The target is a rhodanese domain-containing protein from Entomoplasmataceae.

Target sequence: MNNYEISKNEFYKLVDEGYIVIDVRSIGEDEMTGLSYKDSHNIPYPGVIKNAERLFPNKNEKMIIVCNYGSRSGLTAKTYRQMGYSNVFVLHGGLYGLK

Starting nanobody, numbered sequentially along the chain: EVQLVESGGGVVQPGGSLRLSCAASGFRSVLYPMHWVRQAPGKGPEWVSSISLVGDTILYADSVKGRFTISRDNSKNTLYLQMNSLRPEDTALYYCARTRKSGAIVYDGLEYFDYSSQGTLVTVSS

Computed backbone of the complex, before any changes:
């Protein structure tokens, strides 16, 4: 099991601990699906990877990456960890998994 | 608490230059597109410029293109507006603003700003 994929319960716990939520969906997917996380920051894939060091110069930034089902967010979290972001998690099942 | 504090206003002759700064605190400013807005005496607010999270998308009002340069320093949580070749019609209260939604959202209109600075007066007169 990879150590950075988290459950719904772990997601809420980490948010309470100060983790920020990065929604890597395209602009407007929240409106189209009716799904969003209230305090999320929408930074679409793949630009979120391309601009990682300019967005997050602190490699210890505490982040949870989400998308609809986990595909784009899983790739983002994996790539971020390869870049040295050690406090990055991905929500298993994406935003649909919070319902 | 969210705060935006601007500085750099003043009186300048036509053709002159000023550099405005906007220091952000109480939020992670790198996660928000940022904007400059101005309001001339007796007029409504006018959008001036917007900059994306990392500065890869920059927009200007036609009235300031080629004369004004928006920039940001995310390590200092600070937004800038370099104003060159100033004209009397640039006289206004200048303030910085953020939109209600964070992320890579391009500017959609003035009604989407949820926080703004108090403003710094720029007067261009001979």
């Amino acid at each position: 099991m990879n150590n950075y994929e988290i459950s719904k319960n772990e997601f809420y716990k980490l948010v309470d601990e100060g983790y920020i939520v990065i929604d890597v969906r395209s602009i407007g997917e929240d409106e189209m699906t009716g799904l969003s996380y209230k305090d999320s920051h929408n930074i679409p894939y793949p630009g979120v990877i391309k601009n990682a060091e300019r967005l997050f110069p602190n490699k210890n930034e505490k982040m949870i990456i989400v998308c609809n089902y986990g595909s784009r967010s899983g790739l983002t979290a994996k790539t971020y960890r390869q870049m040295g972001y050690s406090n990055v998690f991905v929500l298993h099942g994406g935003l649909y998994g919070l319902k | 608490e969210v705060q935006l504090v601007e500085s750099g206003g003043g009186v300048v002759q036509p053709g002159g230059s000023l550099r405005l700064s906007c220091a952000a605190s109480g939020f992670r400013s790198v996660l928000y597109p940022m904007h400059w807005v101005r309001q001339a005496p007796g007029k409504g607010p006018e959008w001036v410029s917007s900059i994306s999270l990392v500065g890869d998308t920059i927009l200007y009002a036609d009235s300031v293109k080629g004369r004004f340069t928006i920039s940001r320093d995310n390590s200092k949580n600070t937004l800038y507006l370099q104003m060159n070749s100033l004209r009397p019609e640039d006289t206004a209260l200048y303030y910085c603003a953020r939109t209600r939604k964070s992320g890579a959202i391009v500017y959609d209109g003035l009604e989407y700003f949820d926080y703004s600075s108090q403003g710094t007066l720029v007067t261009v007169s001979s």

All structures and binding outcomes here are predicted by computation, not measured in a laboratory.

Q: What do L31G and Y32F do to the starting nanobody?

A: The design ranks worse and is dropped. In the first binding loop, L31 originally rests against target H41 and F56, while Y32 only grazes H41. The mutant cannot be placed reliably, perhaps because glycine removes the leucine's hydrophobic packing.

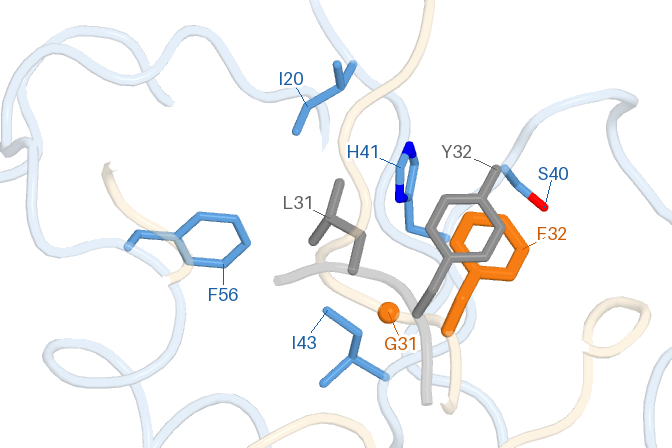
L31G and Y32F, with old side chains gray, new ones orange, and target I20, S40, H41, I43 and F56 blue. The close-ups each come from a single predicted structure, whose polar contacts are dashed; the text follows the consensus of the predictions, so the two can differ.

Q: How does the starting nanobody fare with S29F and A104S?

A: Computed binding goes up, making this the running best. Position 29 has no stable target contact either way. S104 keeps alanine's backbone-to-backbone hydrogen bond with target N42, and binder V54 gains a backbone hydrogen bond to target R54. That bond may help, but neither mutation can be credited alone.

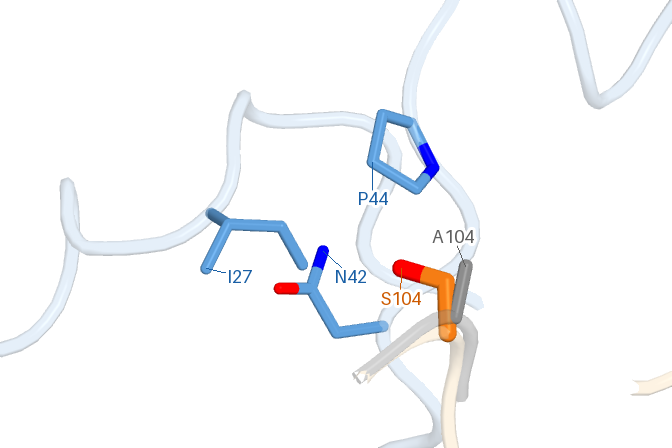
A104S beside target I27, N42 and P44.

Q: What happens when I105G and G109S are added?

A: The design ranks better, and both mutations join the running best. In the third binding loop, glycine gives up most of I105's packing against target I27, while position 109 makes no lasting contact before or after. The contacts do not explain the gain.

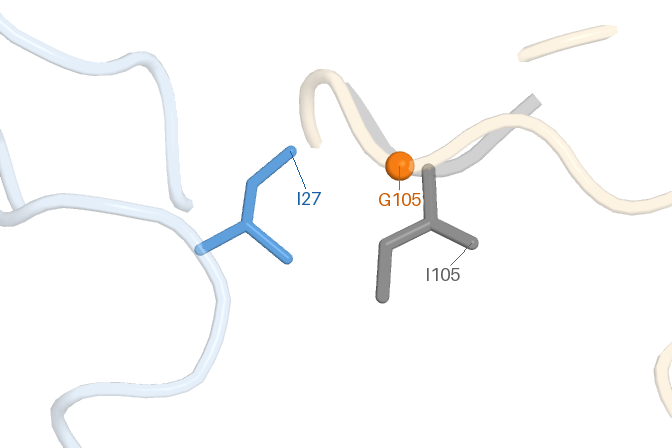
I105G beside target I27.

Q: How does this running best respond to R28A and L31T?

A: Computed binding goes down sharply, and no reliable pose emerges. Alanine cannot form R28's salt bridge with target E61, and threonine offers target H41 and F56 less hydrophobic surface than leucine. Either loss could matter.

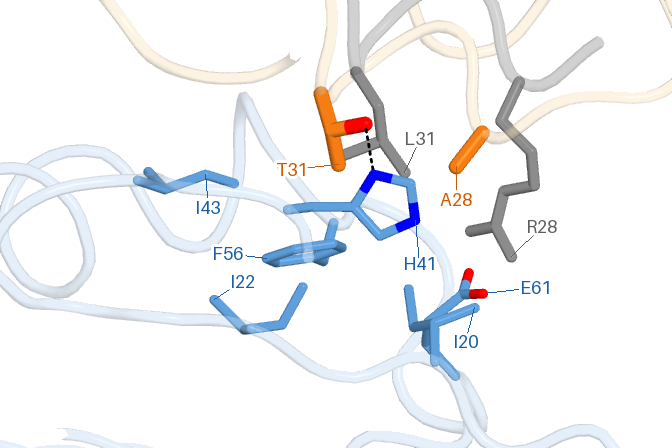
R28A and L31T with target I20, I22, H41, I43, F56 and E61.

Q: What about F29S with L53I?

A: This design is far inferior by the score. In the second binding loop, isoleucine meets target I43 and L55 as leucine does, position 29 still has no stable contact, and binder R28 gains packing against target I20. These contacts leave the drop unexplained.

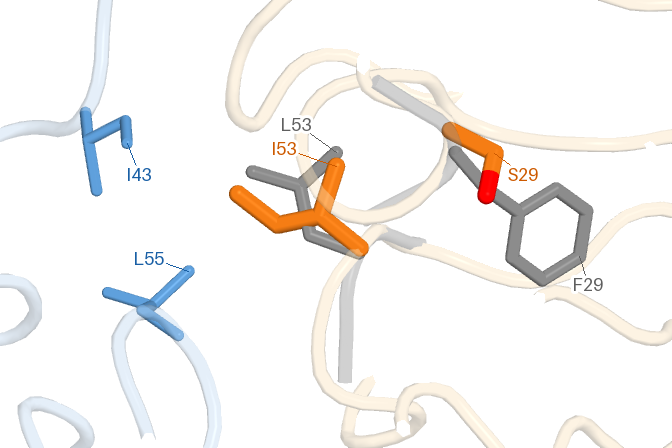
L53I and F29S, with target I43 and L55.

Q: Where do L31Q and S102K leave the design?

A: It ranks far worse, with no dependable placement on the target. In the running best, S102 hydrogen-bonds to target H41, and both it and L31 lie against that residue. A polar glutamine and a long, charged lysine may fit this arrangement poorly.

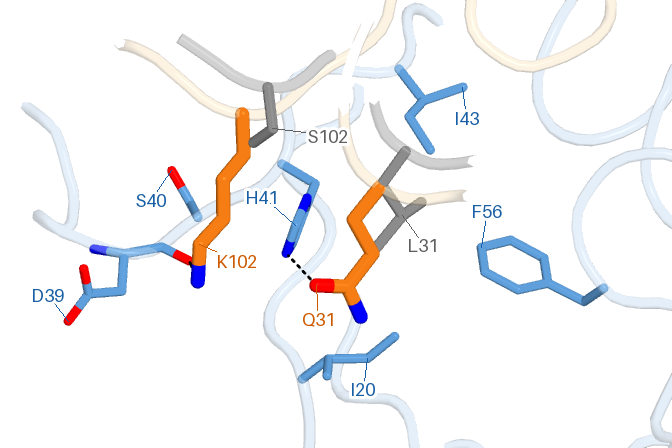
L31Q and S102K near target D39, S40, H41 and F56.

Q: What is the effect of D56Y and G103A?

A: Computed binding goes down steeply. Beforehand, D56 only brushes target N51, and G103 skims target N42 and I43; afterwards, the pose is uncertain. The added bulk may not fit, or the loop may need glycine's backbone freedom.

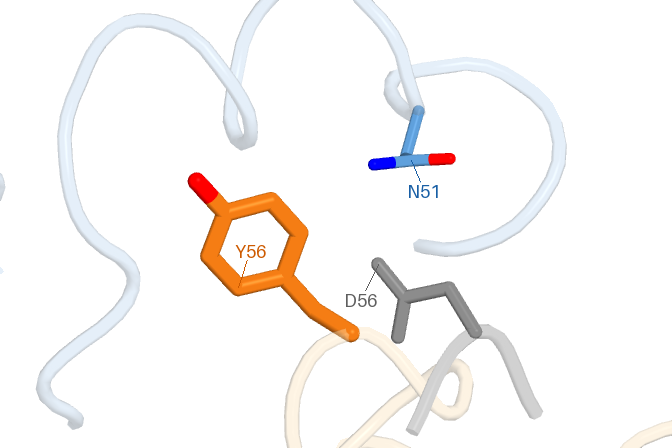
D56Y beside target N51.

Q: How do K101S and G105W compare with the running best?

A: They rank far worse. Tryptophan restores packing against target I27, but serine loses K101's salt bridge with target D30. The lost charge pair, the bulk at 105, or both could be responsible.

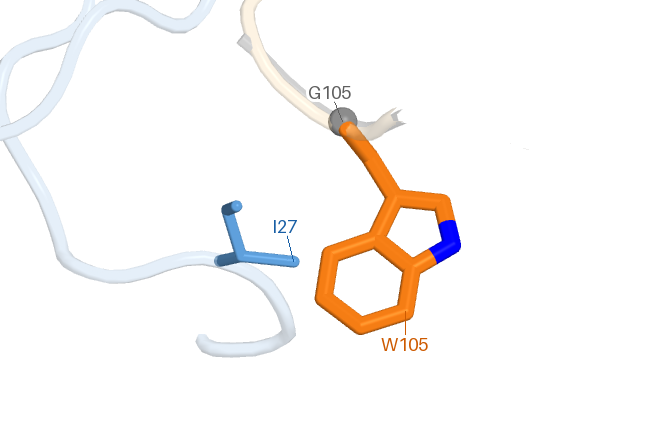
G105W beside target I27.

Q: What follows from V54Q and G103N?

A: By the score, the result is far inferior, and it has no trustworthy pose. V54 ordinarily nestles against target N51, R54 and L55, a helical patch that may suit compact valine better than polar glutamine. Asparagine could also crowd the spot where G103 lightly meets target N42 and I43.

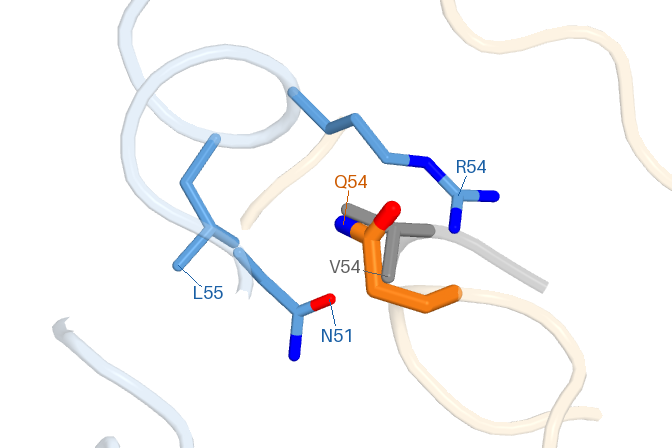
V54Q with target N51, R54 and L55.

Q: What if V30W is paired with S104R?

A: Computed binding goes down a long way. The running best sets V30 against target L55 and bonds S104's backbone to target N42. The mutant has no convincing bound position, possibly because one or both larger side chains obstruct that close approach.

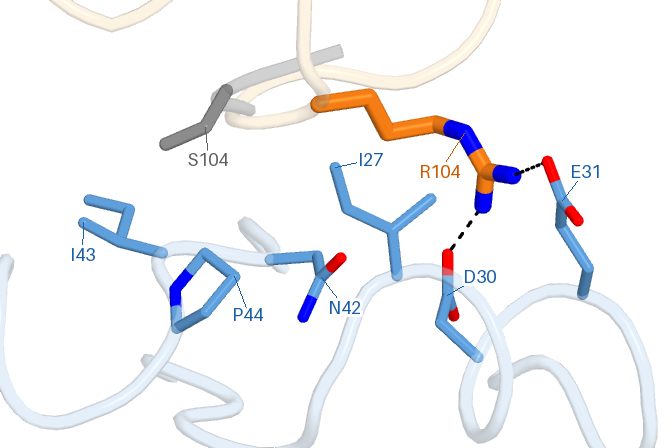
S104R among target I27, D30, E31, N42, I43 and P44.

Q: How does a design with K101Y and S104M rank?

A: It ranks far worse. Methionine packs against target I43 and P44, and binder Y32 settles against target H41. However, position 101 loses its salt bridge to target D30, and 104 loses its backbone bond to target N42. Extra packing seems a poor substitute for these polar links.

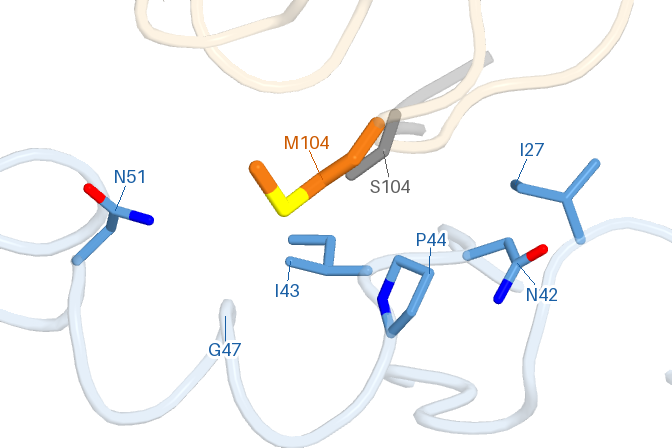
S104M near target I27, N42, I43 and P44.

Q: What do V54S and G105V bring?

A: The design is much inferior by the score. The smaller serine keeps packing against target N51 and L55 but not R54, while valine reaches target I27. Binder R28 and L31 also gain contact with target I20, and binder D56 hydrogen-bonds to target N51. Thinner packing at 54, or losing glycine at 105, may outweigh these additions.

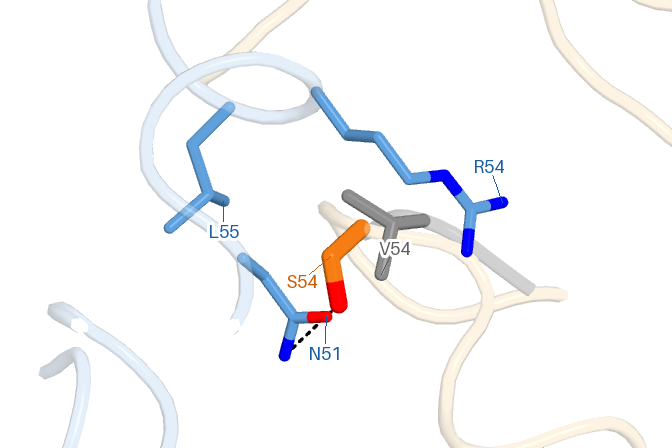
V54S with target N51, R54 and L55.

Q: What happens with L31S and S102H?

A: Computed binding goes down markedly, leaving no reliable pose. Serine probably cannot cover target H41 and F56 as L31 does, and histidine may be too large to reproduce S102's hydrogen bond to H41.

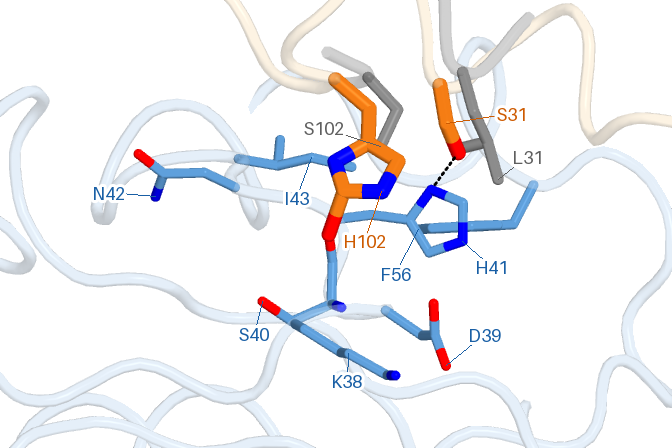
L31S and S102H near target S40, H41, N42, I43 and F56.

Q: And with L31I and S102F at the same positions?

A: This design also ranks far worse and cannot be placed with confidence. Isoleucine stays hydrophobic but branches differently, which may alter the fit against target H41 and F56. Phenylalanine adds bulk and lacks serine's hydroxyl for bonding to H41, so isoleucine cannot be judged alone.

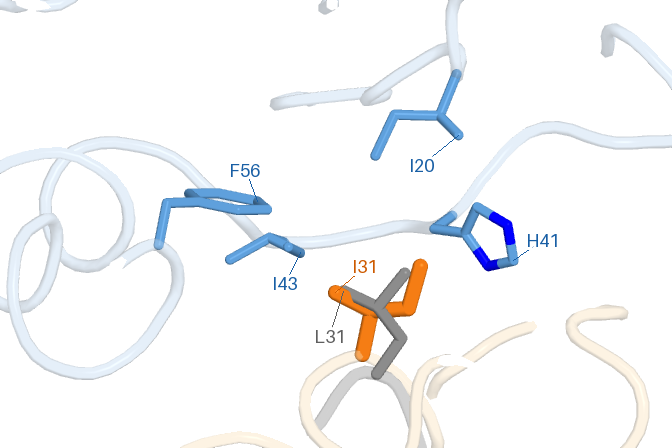
L31I with target I20, H41, I43 and F56.

Q: How do V54I and S104W perform?

A: The pair is far inferior by the score. I54 retains valine's contacts. W104 keeps the backbone bond to target N42 and adds packing against target I27, I43, P44 and L55, while binder R28 reaches target I20. Nothing in these contacts explains the fall, so more contact need not mean better predicted binding.

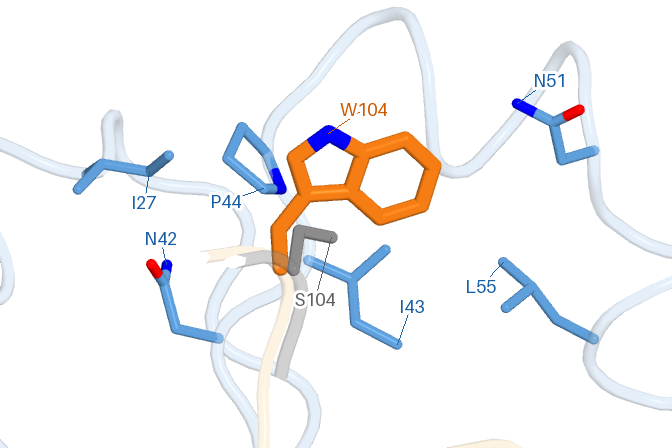
S104W among target I27, N42, I43, P44, N51 and L55.

Q: What comes of R100K and D108T?

A: Computed binding goes up, and the design becomes the running best. Lysine preserves a positive charge in the third loop, and threonine removes a negative one. Neither position holds a steady contact with the target before or after, so the benefit may be indirect.

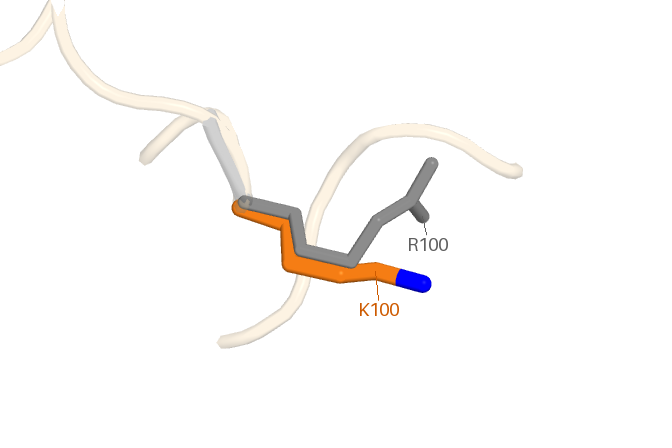
R100K, with no target residue close enough to be drawn.

That design is the overall best, ranking far better than the start, with moderate confidence in its predicted interface. It carries S29F, R100K, A104S, I105G, D108T and G109S.

Final sequence: EVQLVESGGGVVQPGGSLRLSCAASGFRFVLYPMHWVRQAPGKGPEWVSSISLVGDTILYADSVKGRFTISRDNSKNTLYLQMNSLRPEDTALYYCARTKKSGSGVYTSLEYFDYSSQGTLVTVSS

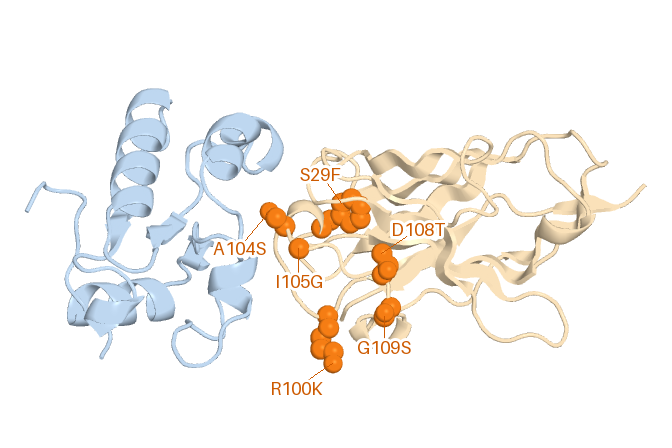
The final complex, with the target pale blue, the binder pale orange and side chains that differ from the start as orange spheres.

For this target, the predictions favor modestly sized hydrophobic side chains on the binder: L31 against target H41 and F56, V30 against L55, L53 against I43 and L55, and V54 against N51, R54 and L55. They also favor positive charges, with binder R28 and K101 pairing with target E61 and D30, respectively. Hydrogen bonds complete the interface, from the small binder S102 to target H41, from binder Y107 to target E31, and through backbone links from binder S104 to target N42 and binder V54 to target R54.

The better-ranked designs keep position 104 small and have glycine at 103 and 105. The predictions argue against replacing L31, removing either salt bridge, or adding bulk at 102 through 105, even where it creates contacts. Because every mutation comes with a partner, these preferences are inferences from pairs rather than isolated effects.